# Fitting a minibinder to the surface of Csn2

The binder covers a patch of Csn2, a type II-A CRISPR-associated protein from Pseudoflavonifractor, where loops meet the exposed side chains of several strands. A segment near the target's N-terminus offers methionine, proline and leucine side chains along with an arginine. Two valines extend this nonpolar surface, and acidic residues lie around it.

Target sequence: MKLMHPLLSRPLELGRNRVPVLAVESPQLFRQWVLDLSGQSQGEEGNWVLSCQDEVLDCGQHLLVVSDLLHLSLEDRKLHHRFQTLVHSLMWEELEVESTHLQQSIQGYLARLASQIPVPVEYEEGDAVWPLLKGLKFQPVLDGVSPLERLTQYLELYHQLMPRPCVLLVGMHLYFSRQELEQFYQMALYEKWNVLVLEPHQCPPQPQEQWCIIDHDGCELRVDSPGEIP

Starting binder, 88 residues: MTKEEIKQYIKRTIRAIVKEEFPDLSQEHLDEMTESNFFFFLIFRKKMRRKAGDHDDSDGLDPWDESLEKHFQQYLVQMREFLKKLKQ

A model of the two together, with the target as the first chain:
């Protein structure tokens, strides 16, 4: 998977043996690129192009921008749709007998309750099980104790549910120690997650990182990480 | 021309322009820039077709017609401008 921009001389390559880290040292360009990437992740037009295996991917469907690594949100309409599809499939394929019995029990209860009310009452006679699950907030949760654990759960959830996700993480070096970054990168590389990191400054590189730096003058520099074999 | 022949013509033209602007690139780097600029053209072509009222979801590379030629020439102007900025 590759992320491209006309002002980058080389693509950023994701899901390989290193995680790309893009440092953008001009505050104005950094802000502009965060806004551009965030806008394209929401379906806006722009100059960023995501591709996989010679296919152009829609950034609105495949790109996720995570700007607040400490307050991860699962309020993503696409994620909810994919989760609902999975649950509905399990209800009627793996748990069909149980779901049918529950459906009948709910409808029976509603009919009995309505019969004891001295005024006309209406309710939907169709699918009752799915509305019940929604009403009880049957949904994914990030229950990790640490920010690193929650971020790991977040990435696993997206890679399980979404087709070919590309996840941009803003400011990893602001919040995580070298040891935490190493643990994260080991998982990301083992799972072959399509992740990249955006930073406002160059940081001491981790062995698992491939740095691309756009300096204050807009000059591109690719930095070899310690321990990389050519 | 077949669709594959059209793609190869577009890529060869892009490659020649990239090589003109960056004559000292390695073959690997030249191939990467050519591929990236080919994808930038595909997005440009789709955008320009939609502005003209054509909402077909195809890549619009078959057949080689006046619309495709016009959009490719317009893209090449924009691409040269971006390549000059990269040199700075």
């Amino acid at each position: 998977m590759k992320l491209m921009h006309p002002l980058l001389s080389r693509p950023l390559e994701l899901g390989r043996n290193r995680v790309p880290v893009l440092a953008v040292e001009s505050p104005q360009l950094f802000r502009q690129w965060v806004l551009d990437l965030s806008g394209q992740s929401q379906g806006e037009e722009g100059n960023w192009v995501l591709s996989c295996q010679d296919e152009v991917l829609d950034c609105g469907q495949h790109l996720l921008v995570v700007s607040d690594l400490l307050h991860l949100s699962l309020e993503d309409r696409k994620l909810h749709h994919r989760f609902q599809t999975l649950v509905h499939s399990l209800m009627w394929e793996e748990l069909e007998v149980e779901s049918t019995h529950l459906q009948q029990s709910i409808q029976g209860y509603l009919a009995r309750l309505a019969s004891q009310i001295p005024v006309p009452v209406e309710y939907e006679e169709g699918d009752a099980v799915w509305p019940l699950l929604k009403g009880l907030k049957f949904q994914p949760v990030l229950d990790g104790v640490s920010p690193l654990e929650r971020l790991t759960q977040y990435l696993e959830l997206y890679h399980q549910l979404m087709p070919r996700p590309c996840v941009l993480l803003v400011g990893m070096h602001l919040y995580f120690s070298r040891q935490e970054l190493e643990q994260f990168y080991q998982m990301a590389l083992y799972e072959k997650w399509n992740v990249l990191v955006l930073e406002p400054h160059q940081c001491p590189p981790q062995p698992q990182e491939q740095w691309c730096i756009i300096d204050h003058d807009g000059c591109e520099l690719r930095v070899d990480s310690p321990g990389e074999i050519p | 021309m077949t669709k594959e022949e059209i793609k190869q013509y577009i890529k060869r033209t892009i490659r020649a322009i990239v090589k003109e602007e960056f004559p000292d690139l390695s073959q690997e780097h030249l191939d990467e820039m050519t591929e990236s600029n080919f994808f930038f053209f595909l997005i440009f072509r789709k955008k320009m077709r939609r502005k003209a009222g054509d909402h077909d979801d195809s890549d619009g590379l078959d057949p080689w017609d006046e619309s495709l030629e016009k959009h490719f020439q317009q893209y090449l102007v924009q691409m040269r401008e971006f390549l000059k900025k990269l040199k700075q």

The binder meets this patch with its second and third helices. All structures and all effects of mutation described here are computed predictions, not measurements. Each variant is built from the baseline, the best design so far, and compared with it.

## 1. F40M

Binder Phe40, in helix 2, rests against target Met4, His5, Pro6 and Val49. Replacing it with methionine is predicted to weaken binding, so Phe40 stays.

Met40 reaches the same residues, and binder Lys47 gains a hydrogen bond to the backbone of target Gly46. A flexible chain probably covers this site less well than a flat, rigid ring.

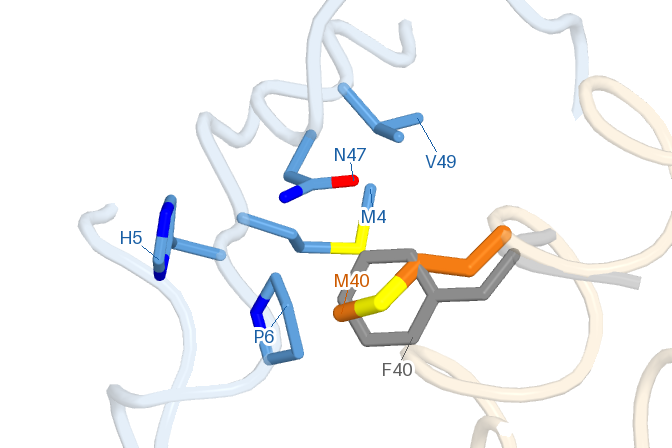
F40M beside target Met4, His5, Pro6, Asn47 and Val49, with the old side chain gray, the new one orange and target residues blue. Dashes in these pictures mark polar contacts in a single prediction; the text counts only contacts that most of the models share.

## 2. E32Q

Binder Glu32, in helix 2, forms a salt bridge with target Arg10 and touches Pro11, but also lies near the like-charged Glu13. Glutamine keeps its shape and removes its charge.

The result is a large predicted loss, and the mutation is dropped. The model no longer places the binder with confidence. The attraction to Arg10 apparently matters more than any repulsion from Glu13.

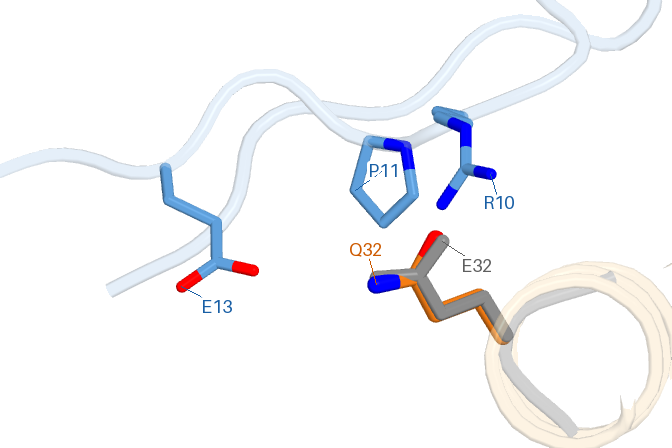
E32Q overlaid on the baseline pose, with target Arg10, Pro11 and Glu13.

## 3. E32K, S36D, L42Y and Q88M

In helix 2, Glu32 pairs with target Arg10, Ser36 lies against target Met4, and Leu42 has no consistent contact. The binder's terminal Gln88 only grazes target Cys219.

This variant is predicted to bind far more weakly and is set aside. No reliable pose emerges. Lysine facing Arg10 and aspartate beside the nonpolar Met4 are both plausible causes, but their effects cannot be separated.

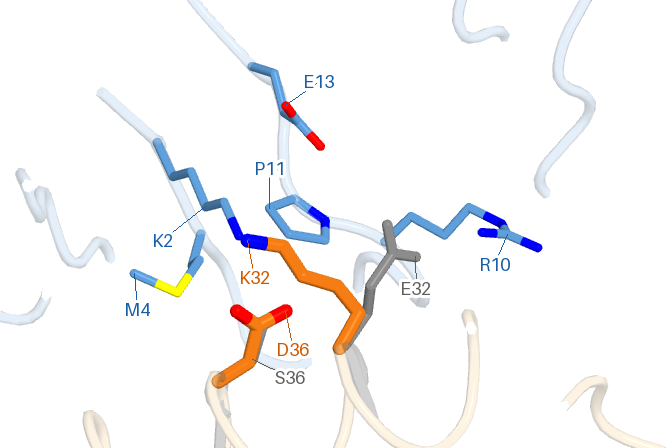
E32K and S36D overlaid on the baseline pose, with target Met4, Arg10, Pro11 and Glu13.

## 4. L86M

Binder Leu86, in helix 3, nestles against target Leu7 and Leu8. Methionine, also nonpolar but unbranched, is expected to hurt, and the leucine is retained.

The variant's position on the target is uncertain. Leucine's compact, branched end may simply fit the target loop better.

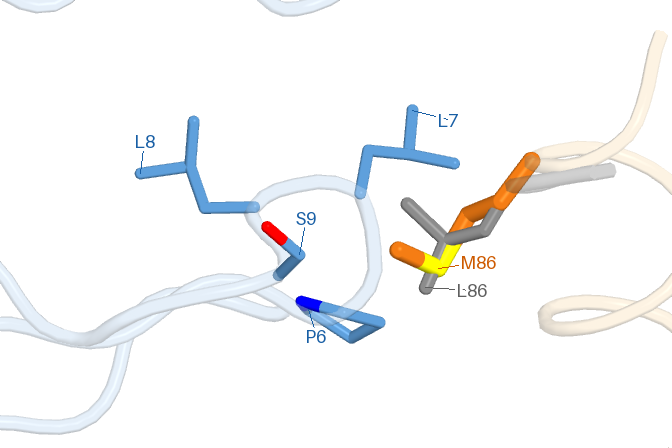
L86M near target Pro6, Leu7, Leu8 and Ser9.

## 5. M33V, S36E, F40V and L86M

Binder Met33 brushes target Ser9, and Ser36 touches Met4. Phe40 covers the site around target Pro6 and Val49, while Leu86 meets Leu7 and Leu8.

Together the mutations are predicted to destabilize the complex greatly, and none is kept. The model finds no convincing arrangement. L86M is already unfavorable alone, and a smaller side chain at 40 or a charge beside Met4 could add to the loss.

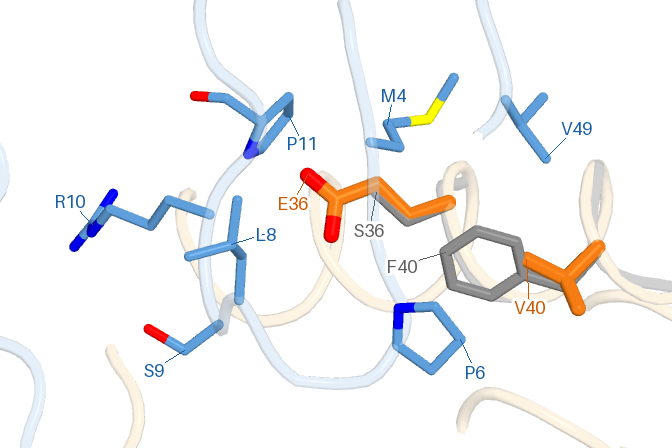
F40V and S36E overlaid on the baseline pose, with target Met4, Pro6, Arg10 and Val49.

## 6. F40V

Here valine alone replaces the binder ring that contacts target Met4, His5, Pro6 and Val49. Predicted binding weakens sharply, so the baseline stands.

Again there is no dependable pose. Valine is probably too short to span the site, and its branching near the backbone suits a helix poorly. This mutation could by itself explain a large loss in variant 5.

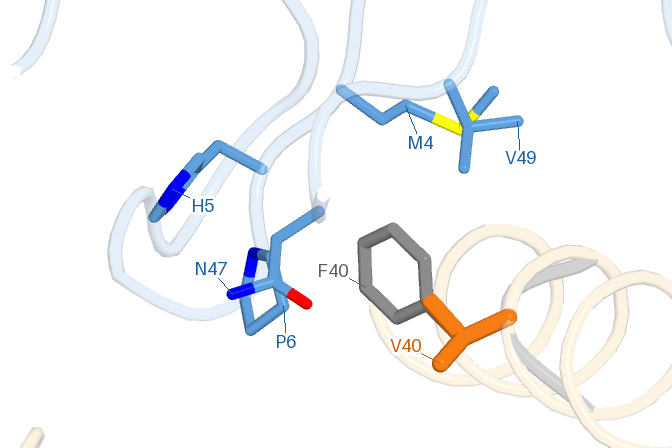
F40V overlaid on the baseline pose, with target Met4, His5, Pro6, Asn47 and Val49.

## 7. F82W

Binder Phe82, in helix 3, lies against target Pro6 and Leu7. With tryptophan here, the design is predicted to bind more tightly and becomes the baseline.

Trp82 keeps the Pro6 contact and trades Leu7 for Asn47. Its larger ring system likely helps by bridging two target loops.

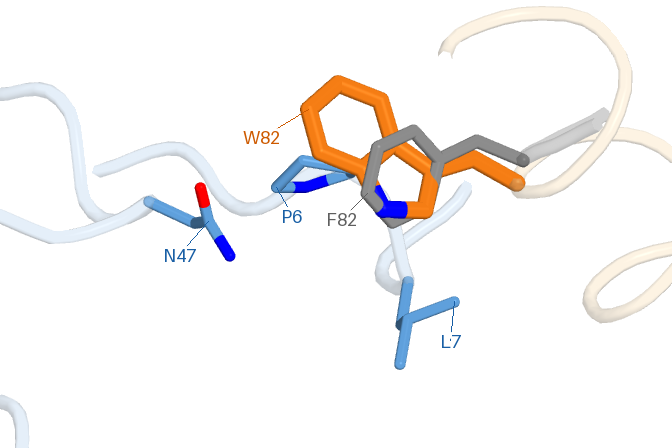
F82W with target Pro6, Leu7 and Asn47.

## 8. F39W

The same substitution now falls on helix 2, where binder Phe39 touches target Met4, Asp54 and Val56. It brings a predicted loss and is not carried forward.

Trp39 still meets Asp54 and Val56, but both it and binder Ser36 lose Met4. Binder Glu35 is no longer close to the like-charged Asp54, evidently too little compensation. The bulkier ring may hold the helix away from Met4.

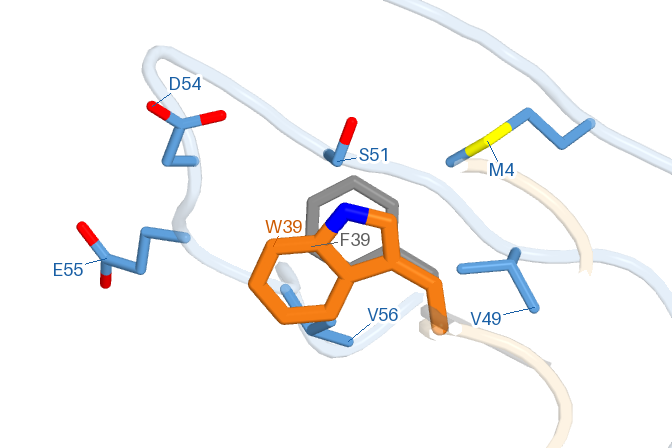
F39W among target Met4, Val49, Ser51, Asp54 and Val56.

## 9. E32N, M33D, K51F and K85E

Binder Glu32 pairs with target Arg10. Met33 and Lys51 make only glancing contact with target Ser9 and Glu45, respectively, and Lys85 leans on Leu7.

The combination is expected to hurt badly and is discarded. Its binding geometry is unresolved. Like the earlier replacements of Glu32, asparagine removes the charge facing Arg10, although the other mutations may also contribute.

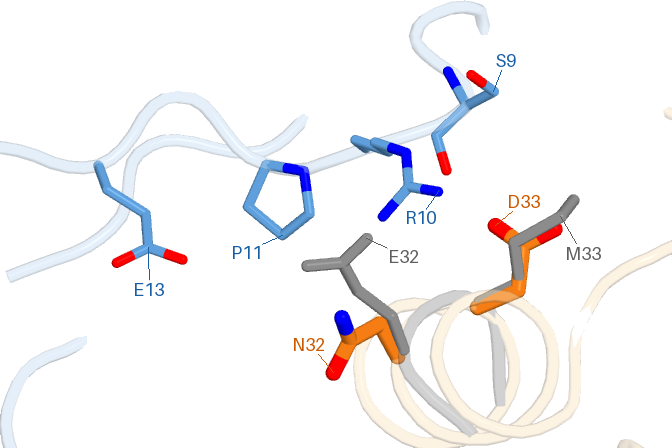
E32N and M33D overlaid on the baseline pose, with target Ser9, Arg10, Pro11 and Glu13.

## 10. F39M

Methionine replaces binder Phe39, the ring against target Met4, Asp54 and Val56. The mutation is predicted to stabilize the complex and joins F82W in the baseline.

Met39 keeps those contacts and adds target Ser51. A slim, flexible chain seems to follow this surface better than either aromatic residue. Binder Glu35 also loses its close approach to Asp54, but that happens with Trp39 too, so it cannot alone explain the gain.

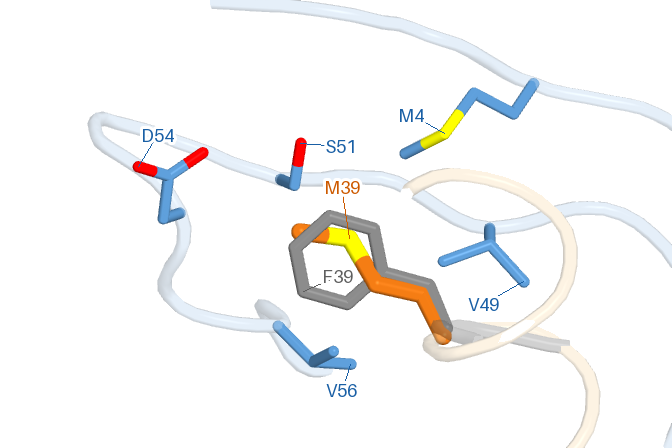
F39M with target Met4, Val49, Ser51, Asp54 and Val56.

## 11. K85Q

Binder Lys85, in helix 3, touches target Leu7. Changing it to neutral glutamine leaves predicted binding essentially unchanged, and the baseline keeps lysine.

Gln85 makes the same contact. This suggests that the side chain's hydrocarbon stem matters more than the charge at its tip.

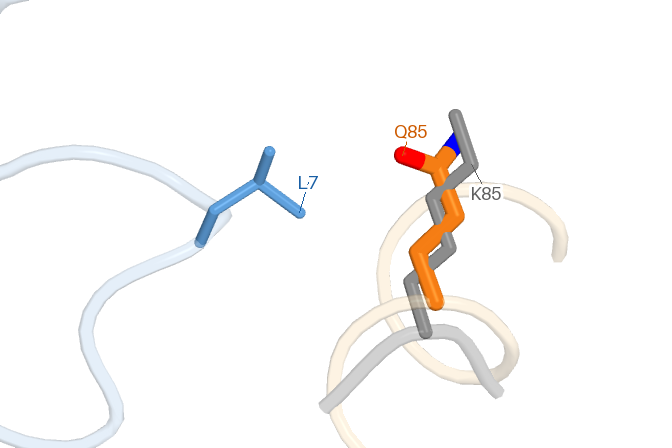
K85Q next to target Leu7.

## 12. L25V, H29D, M33L and L86A

Binder His29, in helix 2, lies against target Arg10 and hydrogen bonds to it and to the backbone of Ser9. Leu86 now touches target Leu7, Leu8 and Ser9. Met33 skims Ser9, and Leu25, in a loop, has no regular contact.

A large predicted loss follows, and the baseline is unchanged. The binder cannot be placed reliably. Aspartate might attract Arg10 yet fail to reproduce histidine's hydrogen bonds, while alanine removes most of the side chain at 86. Neither explanation is tested alone.

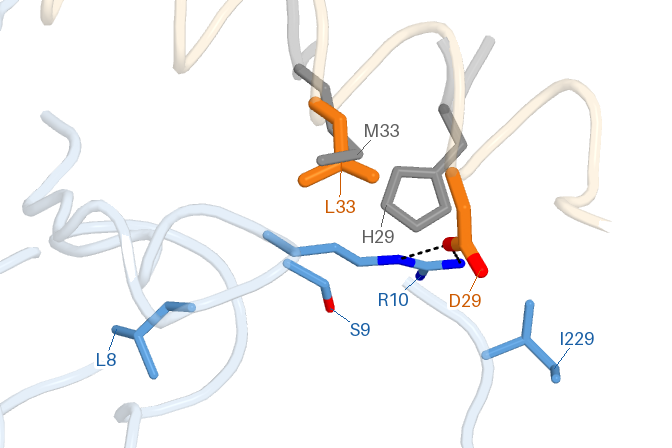
H29D and M33L near target Leu8, Ser9, Arg10 and Ile229.

## 13. F40N

Asparagine takes the place of binder Phe40, which contacts target Met4, His5, Pro6 and Val49. The variant is predicted to bind much more weakly and is not adopted.

The model settles on no clear pose. A small polar amide probably leaves this largely nonpolar site poorly covered, and it is costly to strip of water.

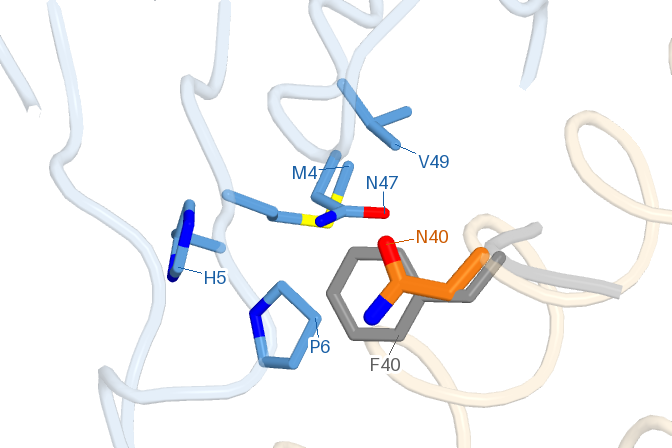
F40N overlaid on the baseline pose, with target Met4, His5, Pro6, Asn47 and Val49.

## 14. I43A, K47R, K85I and K87A

In helix 2, Ile43 touches target Val56, and Lys47 rests on target Glu45, currently without a salt bridge. In helix 3, Lys85 meets target Leu7, and Lys87 has no lasting contact.

This set is predicted to strengthen binding, and all four mutations enter the baseline.

Ala43 contacts target Val49, while binder Leu42 takes over Val56. Arg47 forms a salt bridge with Glu45, Ile85 lies against Leu7, and Ala87 remains outside the interface. Elsewhere, binder Glu28 gains a salt bridge to target Arg10, although Glu35 again approaches Asp54 and Leu86 loses Leu8. The smaller alanine may let the helix settle differently, and isoleucine suits a leucine partner, but no single mutation can be credited.

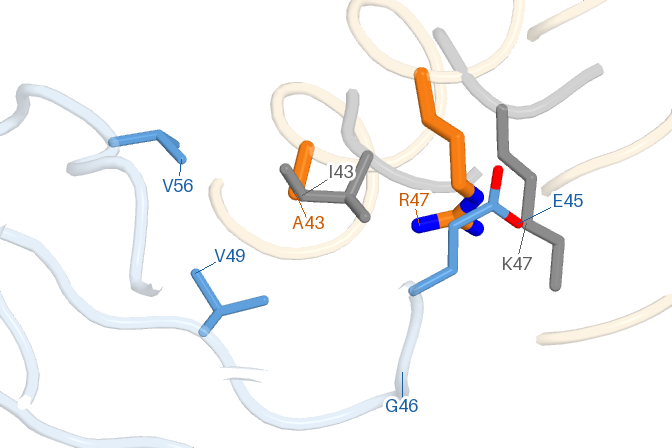
I43A and K47R with target Glu45, Gly46, Val49 and Val56.

## 15. F40W

Tryptophan enlarges the ring at binder position 40, where phenylalanine meets target Met4, His5, Pro6 and Val49. The mutation is predicted to destabilize the complex severely, so Phe40 remains.

Trp40 keeps those contacts and even adds a hydrogen bond to the backbone of target Asn47. The contacts do not explain the loss, though the larger ring may strain the fit.

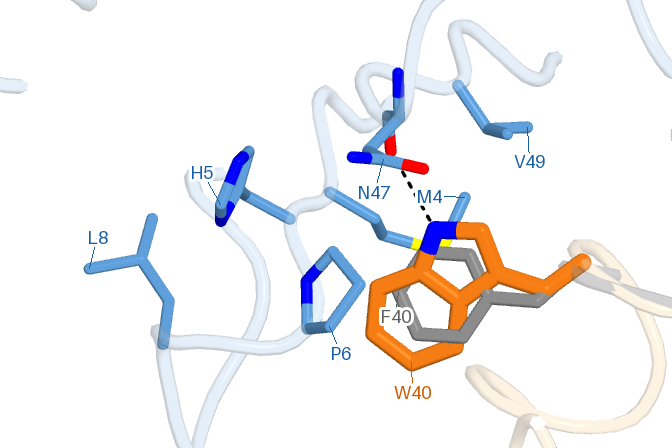
F40W among target Met4, His5, Pro6, Leu8, Asn47 and Val49.

## The resulting design

The best design is variant 14, carrying F39M, I43A, K47R, F82W, K85I and K87A. It is predicted to bind far more tightly than the starting binder, and its interface is modelled with confidence.

Final sequence: MTKEEIKQYIKRTIRAIVKEEFPDLSQEHLDEMTESNFMFFLAFRKRMRRKAGDHDDSDGLDPWDESLEKHFQQYLVQMREWLKILAQ

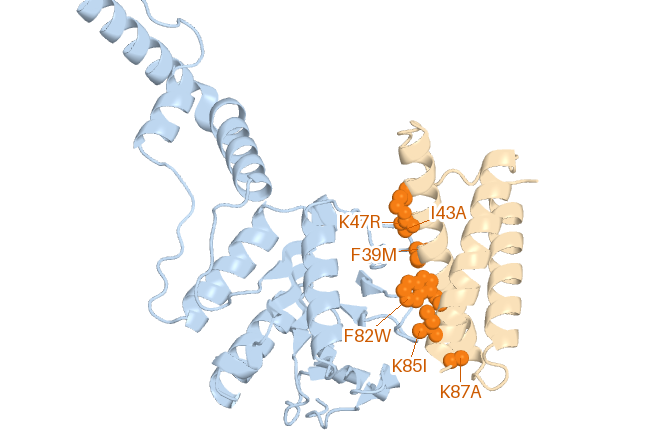
The final complex, with the target pale blue, the binder pale orange and side chains that differ from the start as orange spheres.

## What this target favors

The predictions favor a closely fitted nonpolar center. Binder position 40 prefers phenylalanine against target Met4, His5, Pro6 and Val49, over smaller, more flexible, polar and larger replacements alike. Position 39 prefers methionine to an aromatic ring, beside target Met4 and Ser51. Position 82 has room for tryptophan, which in the final model reaches target His5, Pro6, Leu7 and Asn47. Leucine is favored over methionine at 86, next to target Leu7, while position 85 is more tolerant.

Around this center, the predictions favor complementary charges. Binder Glu32 is the best-supported partner for target Arg10, joined by Glu28 and the hydrogen bonds of His29. Binder Arg47 and Lys51 pair with target Glu45. Arg47, like Ala43 and Ile85, is supported only as part of a combination.

The changes to avoid, on these predictions, are removing the negative charge at 32, replacing Phe40 and adding bulk at 39. Acidic residues at 29 or 36 also merit caution, although they appear only alongside other mutations.